# Nanobody variants against a Ruegeria DNA repair methyltransferase

A binder at this site faces a mixed surface: leucine, methionine and proline side chains lie among arginines and acidic residues, across helices and loops. The chemical problem is to cover the nonpolar groups without cutting the charged ones off from water or a partner. The target is the methylated-DNA–[protein]-cysteine S-methyltransferase of Ruegeria, and the binder is a 124-residue nanobody. All structures and outcomes here come from computation, not measurement.

Target sequence: MLSLGTDAFPDRPGLRLQGLDTPLGTMIAACDDQRLHLLEFSDRRALPRQLRRLFRAFDGDIGFGRFPLTDRVERQLADFLEGRTERFDLPLALHGTDFSREVWLALMTLPAGKTISYGDLARRVGRAQSVRAVARANGANQIAIIIPCHRVIAADGALTGYGGGLWRKRWLIEHEARWQSSEGGEV

Starting design: EVQLLESGGGLVQPGGSLRLSCAASGFTFSDYAMSWVRQAPGKGPEWVSGIFGRGAYAYYARSVEGRFTISRDNSKNTLYLQMNSLRAEDTAVYYCAKINLRYIRDGGGYYDHRGQGTLVTVSS

The two are predicted to dock like this:
């Protein structure tokens, strides 16, 4: 667990952490004045490591609070989870290898209401021989829901895994089914 | 130095077609996702389409899906946009852009480089 002593936080931190209440539990959003760096479930085991990585990247210039972007994140997340929109329009900062970033970009091309297999995702990024590495990058997503790693499932339809727990993955897939009729035919 | 040079724009009637090209140099073209972005007079930039580097998977804004086709030839360092069934609202300057993998926005990416653009006018 990352220690967040009050003496360590600056008065006007460059990165600000905010809890957001959702039907899927409390999520932690980390925004600077321009971009969302983290959106994650508060009970995910990886969260302390994710926060330590951000502490290092920001030279400890991290605290609690909001930017106007945080309000946009909260509003769009609520609209999505309440079924008012299928889309996000938010500026993101992606922390990872170039390979992981390609996988995350490919995930962002997946519309709500559709799922694909890990093999299909690997083919989309030109890495058909690297399905395990693609699955690992999928699971390393630090911007939950907005980068829709929950839309990737096993070829046989099994949900297999999700950093936020399978109950959330199932919830999101079922919630998004409301949008699956938009184009007809499956890809 | 990164250079992106668009060509192929022009005047076309509604329902017509154009093919845009973008010659790329100064970077390893096949390593990067690329996109087309357009800007209509008096409006902000609008993302049109993107394509992955090595996998060649293509994706589109809803406004152009089914009418436009993005492609690339990595052996020629060239990006293409085939535009069919053109409409007046497609009138814009079209830019070829190199996607910045560190920063992403839904509906496209952020761009660290773009070309000068090529004008497409759809008018009867």
């Amino acid at each position: 667990m990352l220690s967040l002593g009050t003496d360590a936080f600056p008065d006007r931190p460059g990165l600000r952490l905010q809890g957001l209440d959702t039907p899927l539990g409390t999520m932690i959003a980390a925004c600077d004045d321009q971009r969302l760096h983290l959106l994650e479930f508060s009970d995910r085991r990886a969260l302390p490591r994710q926060l330590r990585r951000l502490f290092r990247a920001f030279d400890g210039d991290i605290g609690f609070g909001r930017f106007p972007l945080t309000d946009r994140v909260e509003r769009q997340l609520a609209d999505f989870l309440e079924g008012r929109t299928e889309r996000f329009d938010l500026p993101l900062a992606l922390h990872g290898t170039d390979f992981s970033r390609e996988v995350w970009l490919a995930l962002m091309t997946l519309p709500a209401g559709k799922t694909i297999s890990y093999g299909d995702l690997a083919r989309r990024v030109g890495r058909a021989q690297s399905v395990r590495a693609v699955a690992r990058a999928n699971g390393a997503n630090q911007i939950a829901i907005i980068i829709p790693c929950h839309r990737v499932i096993a070829a046989d339809g099994a949900l297999t895994g999700y950093g936020g727990g399978l109950w959330r993955k199932r919830w999101l897939i079922e919630h998004e089914a409301r949008w699956q009729s938009s184009e007809g035919g499956e890809v | 130095e990164v250079q992106l040079l668009e060509s192929g724009g022009g005047l076309v009637q509604p329902g017509g077609s154009l093919r845009l090209s973008c010659a790329a140099s100064g970077f390893t073209f096949s390593d990067y996702a690329m996109s087309w972005v357009r800007q209509a007079p008096g409006k902000g930039p609008e993302w049109v389409s993107g394509i992955f580097g090595r996998g060649a998977y293509a994706y589109y804004a809803r406004s152009v899906e089914g009418r436009f086709t993005i492609s690339r030839d990595n052996s020629k360092n060239t990006l293409y946009l085939q535009m069919n069934s053109l409409r007046a609202e497609d009138t814009a300057v079209y830019y070829c852009a190199k996607i910045n993998l560190r920063y992403i926005r839904d509906g496209g990416g952020y761009y660290d480089h773009r070309g000068q653009g090529t004008l497409v006018t759809v008018s009867s």

Residues are numbered sequentially along each chain, not by an antibody scheme. Every mutation is in the binder, and each variant is built on, and compared with, the best design so far.

## 1. Tyr57 to Thr

Tyr57, in CDR2, rests against the target's Thr109 and Arg124 and hydrogen-bonds to that arginine. With threonine here, the variant ranks far worse and is set aside. No reliable binding pose emerges, so the loss of the ring's reach is only a possible explanation.

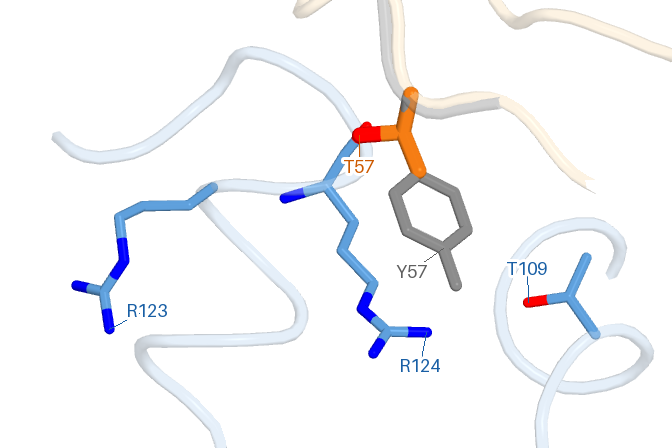
Tyr57 to Thr laid onto the earlier pose, with the old side chain gray, the new one orange, and target Thr109, Arg123 and Arg124 blue. In every panel, a dashed line is a polar contact in that particular model; the text follows the consensus of the predictions, so the two can differ.

## 2. Gly107 to Leu

Leucine replaces Gly107, a CDR3 residue with no steady contact to the target. The variant ranks far better and becomes the best design so far. Leu107 lies against the target's Met108 and Thr109, and probably helps by covering nonpolar helix surface that glycine cannot reach.

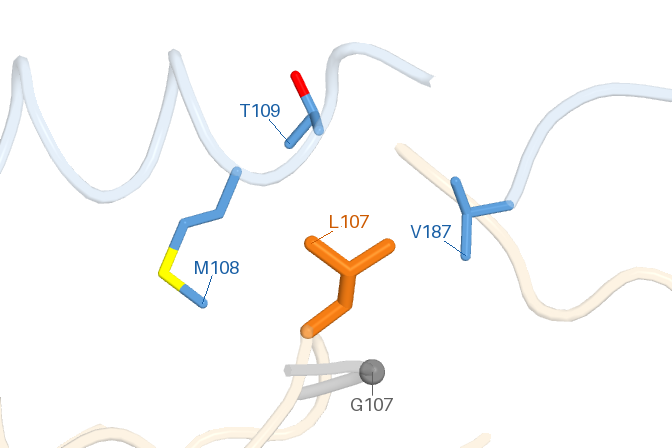
Gly107 to Leu, with target Met108, Thr109 and Val187.

## 3. Asp106 to Gly

Asp106 of CDR3 touches the target's Phe88 in the starting design, but has no consistent partner once Leu107 is present. Changing it to glycine ranks better, and the mutation is carried forward. Gly106 only grazes target Leu90 and Met108, while the binder's Arg105 regains a contact with Leu90. Removing an unpaired charge may help, as may a more flexible backbone that lets the loop settle.

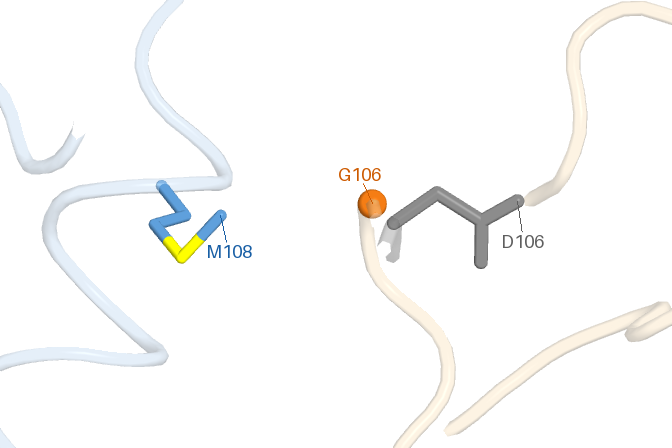
Asp106 to Gly, with target Met108.

## 4. Leu101 to Glu

Leu101 in CDR3 sits against Arg101, Glu102 and Leu105 on a target helix. Glutamate in its place ranks far worse, so leucine stays. The variant cannot be placed on the target with confidence. Although glutamate could in principle pair with the arginine, it probably sacrifices nonpolar packing and brings a like charge near target Glu102.

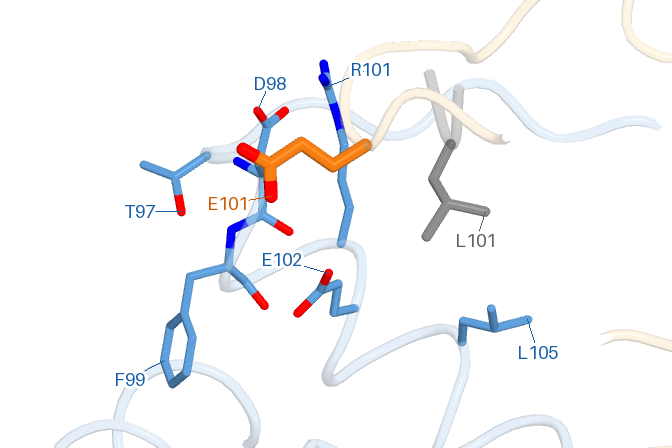
Leu101 to Glu laid onto the earlier pose, with target Asp98, Arg101, Glu102 and Leu105.

## 5. Arg102 to Tyr

The binder's Arg102, in CDR3, makes a backbone-to-backbone hydrogen bond with target Leu94 and leans on target Arg101 despite their shared charge. The tyrosine variant ranks far worse and is dropped. It has no dependable pose to explain why. Tyrosine removes the like charge, but its rigid ring may fit poorly where a flexible chain allows the backbones to pair.

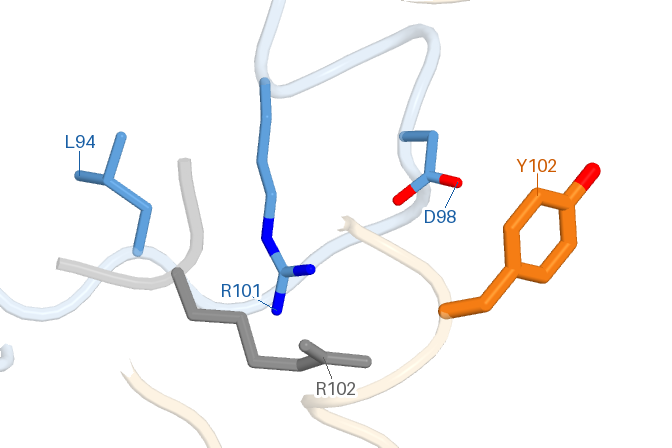
Arg102 to Tyr laid onto the earlier pose, with target Leu94, Asp98 and Arg101.

## 6. Leu101 to Ile

Leu101, which contacts the target's Arg101, Glu102 and Leu105, becomes its isomer isoleucine. The result ranks far worse, and leucine is retained. The prediction settles on no clear complex. Since size and nonpolar character hardly change, shape is the likely cause: isoleucine branches one carbon closer to the backbone.

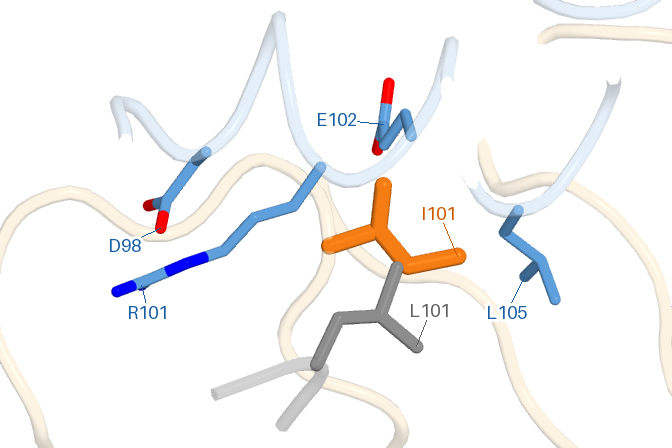
Leu101 to Ile laid onto the earlier pose, with target Asp98, Arg101, Glu102 and Leu105.

## 7. Tyr57 to Ala

Alanine removes the Tyr57 ring, which lies on target Thr109 and Arg124, from a residue that also hydrogen-bonds to Arg124. The ranking is about the same, and the best design so far keeps tyrosine. Ala57 still touches Arg124, without the hydrogen bond or the Thr109 contact.

The ring therefore seems dispensable in this design. Threonine's large loss may reflect its branched, polar side chain, or the earlier design's lack of Leu107 and Gly106; these variants cannot separate the two.

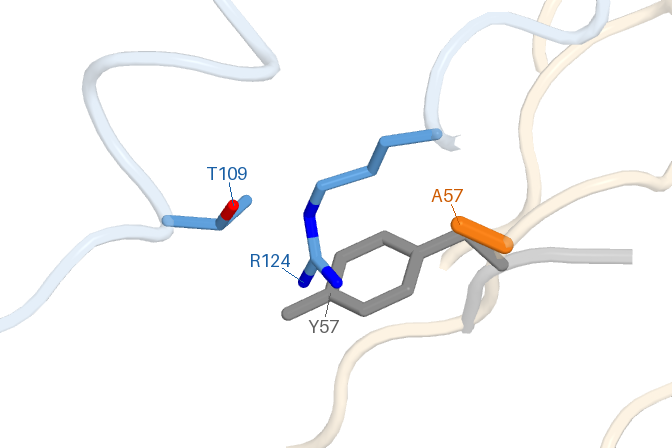
Tyr57 to Ala, with target Thr109 and Arg124.

## 8. Leu107 to Tyr

Leu107 covers the target's Met108 and Thr109. Enlarging it to tyrosine ranks far worse, and the mutation is not kept. Tyr107 reaches the same two residues, and the binder's framework Arg62 picks up target Glu186. However, binder Tyr57, Tyr59 and Ile104 lose their packing against target Thr109, Leu105 and Leu92, respectively. The larger ring may prop the surrounding interface apart.

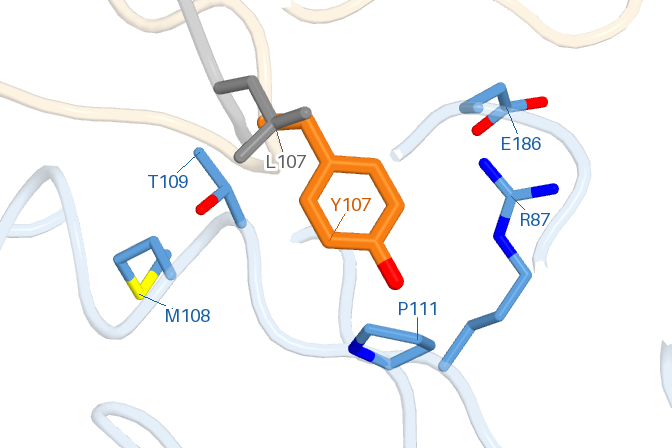
Leu107 to Tyr, with target Arg87, Met108, Thr109, Pro111 and Glu186.

## 9. Leu101 to Phe

Phenylalanine takes the place of Leu101 against target Arg101, Glu102 and Leu105. This variant ranks far worse and is discarded. No trustworthy pose is predicted. The side chain is still nonpolar, so the likely difficulty is fitting a broad, flat ring into the space that leucine occupies.

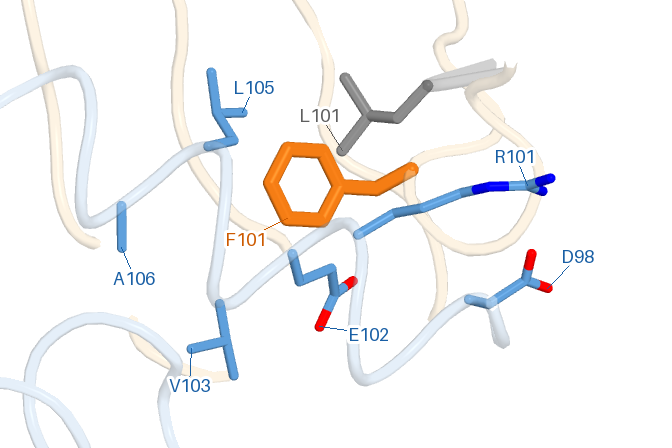
Leu101 to Phe laid onto the earlier pose, with target Arg101, Glu102, Leu105 and Ala106.

## 10. Tyr103 to Ser

Tyr103 in CDR3 spans the target's Arg35 and Ala93, both in loops. Shortened to serine, it gives a design that ranks far worse, so tyrosine remains. Ser103 keeps contact with Arg35 but loses Ala93, and the binder shifts on the target. The ring plausibly braces CDR3 by touching both residues at once.

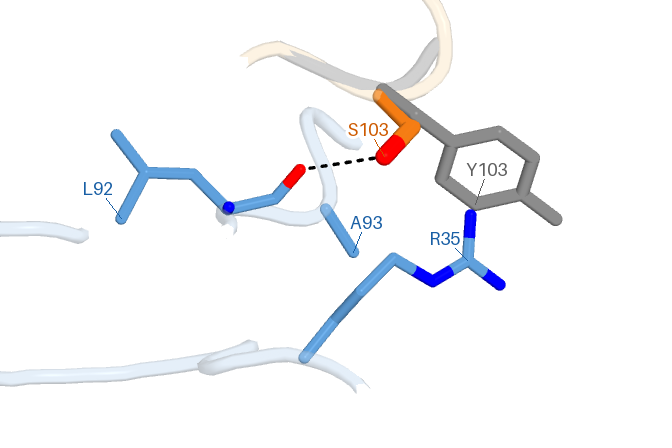
Tyr103 to Ser, with target Arg35, Leu92 and Ala93.

## 11. Leu101 to Val

Valine shortens Leu101, the side chain that meets target Arg101, Glu102 and Leu105. It ranks far worse and is not adopted. Again there is no convincing pose. Taken with glutamate, isoleucine and phenylalanine, this suggests that the position needs leucine's particular length and branching, and that nonpolar character alone is not enough.

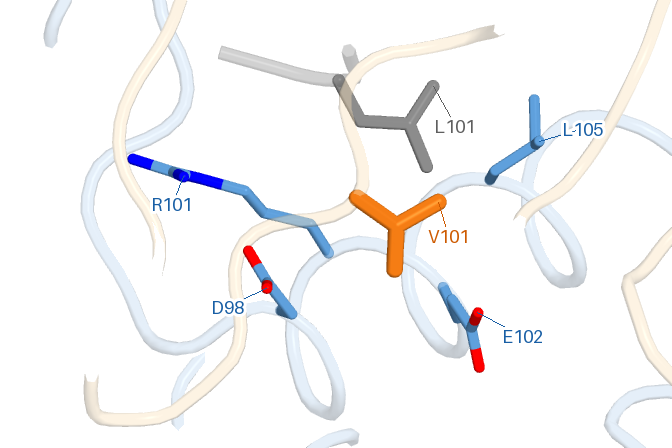
Leu101 to Val laid onto the earlier pose, with target Asp98, Arg101, Glu102 and Leu105.

## 12. Arg105 to Leu

The binder's Arg105, in CDR3, forms a salt bridge with target Asp89 and lies along Leu90 and Pro91, close to the like charge of target Arg72. Leucine here ranks far worse, leaving arginine in place. The variant's position on the target is uncertain. Leucine can offer Asp89 neither a charge nor a side-chain hydrogen bond, which may account for the loss.

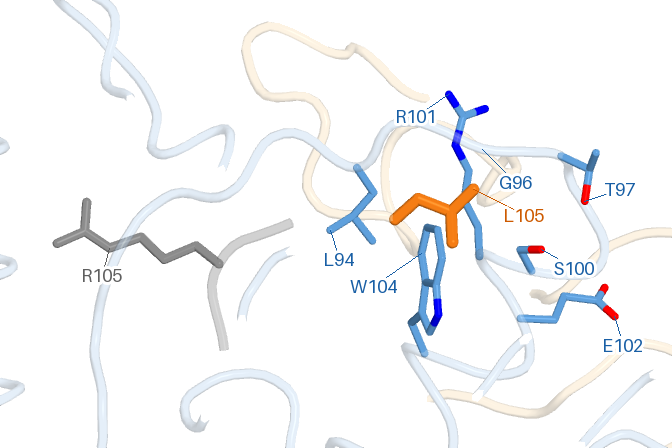
Arg105 to Leu laid onto the earlier pose, with target Leu94, Arg101, Glu102 and Trp104.

## 13. Arg54 to Thr

Arg54 of CDR2 touches the target's Gly126 and approaches the positive charge of its Arg127. On mutation to threonine the design ranks far worse, and arginine is kept. Thr54 only brushes target Val125, the pose moves, and binder Phe52 loses contact with target Glu102. The long arginine may help orient CDR2, outweighing any repulsion.

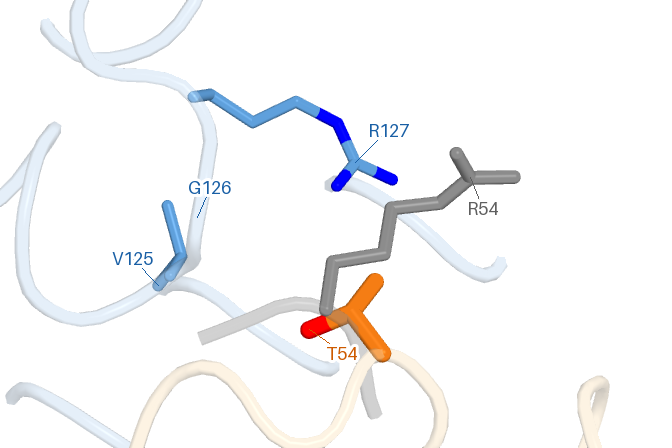
Arg54 to Thr, with target Val125, Gly126 and Arg127.

## 14. Arg105 to His

Histidine replaces Arg105, the partner of target Asp89, Leu90 and Pro91. The variant ranks about level with the best design so far, which stays unchanged. His105 touches all three residues and hydrogen-bonds to Asp89. Set beside the leucine result, this suggests that Asp89 needs a polar partner, though not necessarily a salt bridge.

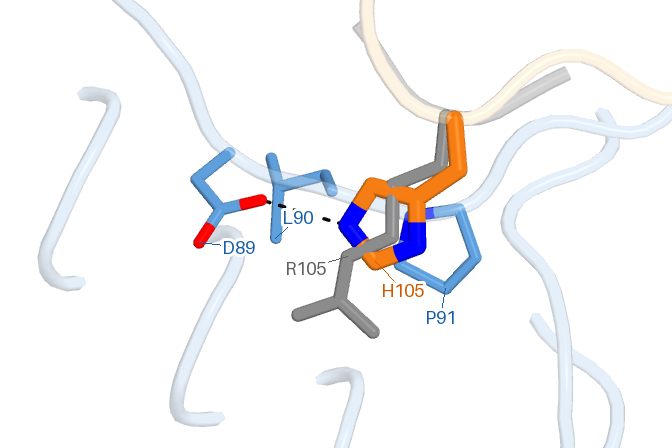
Arg105 to His, with target Asp89, Leu90 and Pro91.

## 15. Leu107 to Ser

Leu107, lying on target Met108 and Thr109, is exchanged for the small, polar serine. This ranks far worse, so leucine stays. Ser107 scarcely reaches Met108, and binder Tyr57, Tyr59 and Ile104 lose the same packing as in the Tyr107 variant. Leucine appears to support its neighbors by filling a space for which glycine and serine are too small and tyrosine too large.

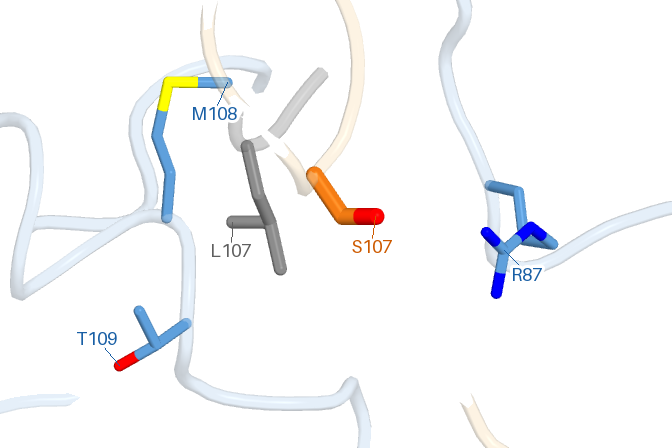
Leu107 to Ser, with target Arg87, Met108 and Thr109.

## 16. Ala33 to Ile

Ala33, in CDR1, makes no lasting contact with the target. The isoleucine variant ranks better and is carried forward. Ile33 reaches target Glu102, which binder Phe52 and Leu101 also touch. The larger side chain probably extends that packed patch, perhaps against the glutamate's nonpolar stem.

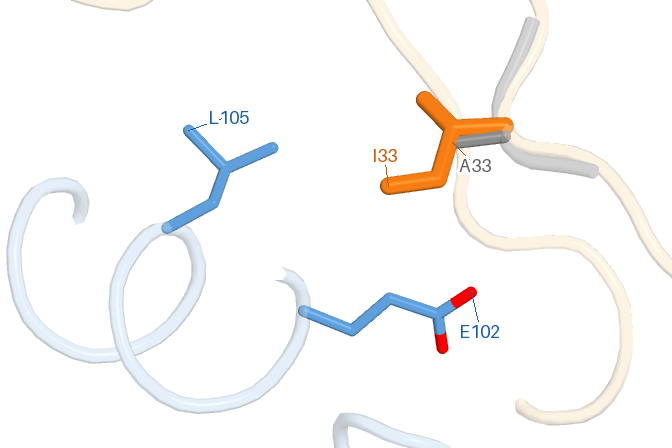
Ala33 to Ile, with target Glu102 and Leu105.

## The best design overall

The best design combines Ala33 to Ile, Asp106 to Gly and Gly107 to Leu. It ranks far better than the start, and its interface is predicted with confidence.

Final sequence: EVQLLESGGGLVQPGGSLRLSCAASGFTFSDYIMSWVRQAPGKGPEWVSGIFGRGAYAYYARSVEGRFTISRDNSKNTLYLQMNSLRAEDTAVYYCAKINLRYIRGLGGYYDHRGQGTLVTVSS

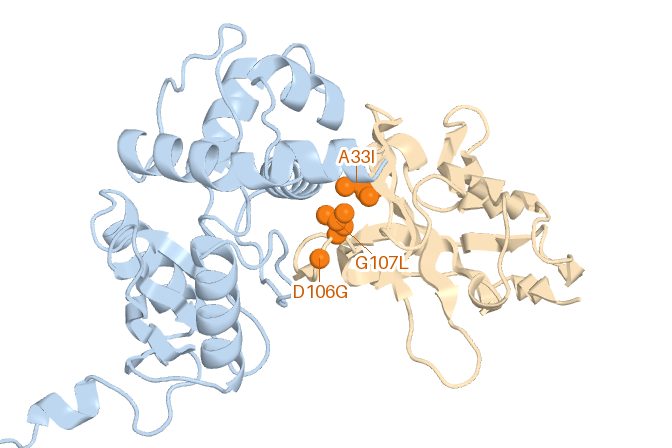
The whole final complex, with the target pale blue, the binder pale orange, and side chains that differ from the start as orange spheres.

## What this target wants from a binder

The predictions favor closely fitted nonpolar side chains along the target helix from Arg101 to Thr109. That means leucine at binder positions 101 and 107, where every alternative tried ranks far worse, and isoleucine over alanine at 33. Binder Phe52 and Tyr59 cover the same helix, though neither is varied.

Along the target loop from Asp89 to Leu94, the modelled interface rests on CDR3, whose Arg102 and Ile104 pair with the target backbone. The predictions favor keeping binder Arg102 and the ring of Tyr103, with a hydrogen-bonding arginine or histidine at 105 and glycine over aspartate at 106. In CDR2, arginine is preferred to threonine at 54, while 57 accepts tyrosine or alanine once Gly106 and Leu107 are present.

The changes to avoid, by these predictions, are reshaping either leucine, shrinking Tyr103 and leaving target Asp89 without a polar partner. Threonine at binder position 57 is also a risk, as is replacing a binder arginine merely because a target arginine lies nearby.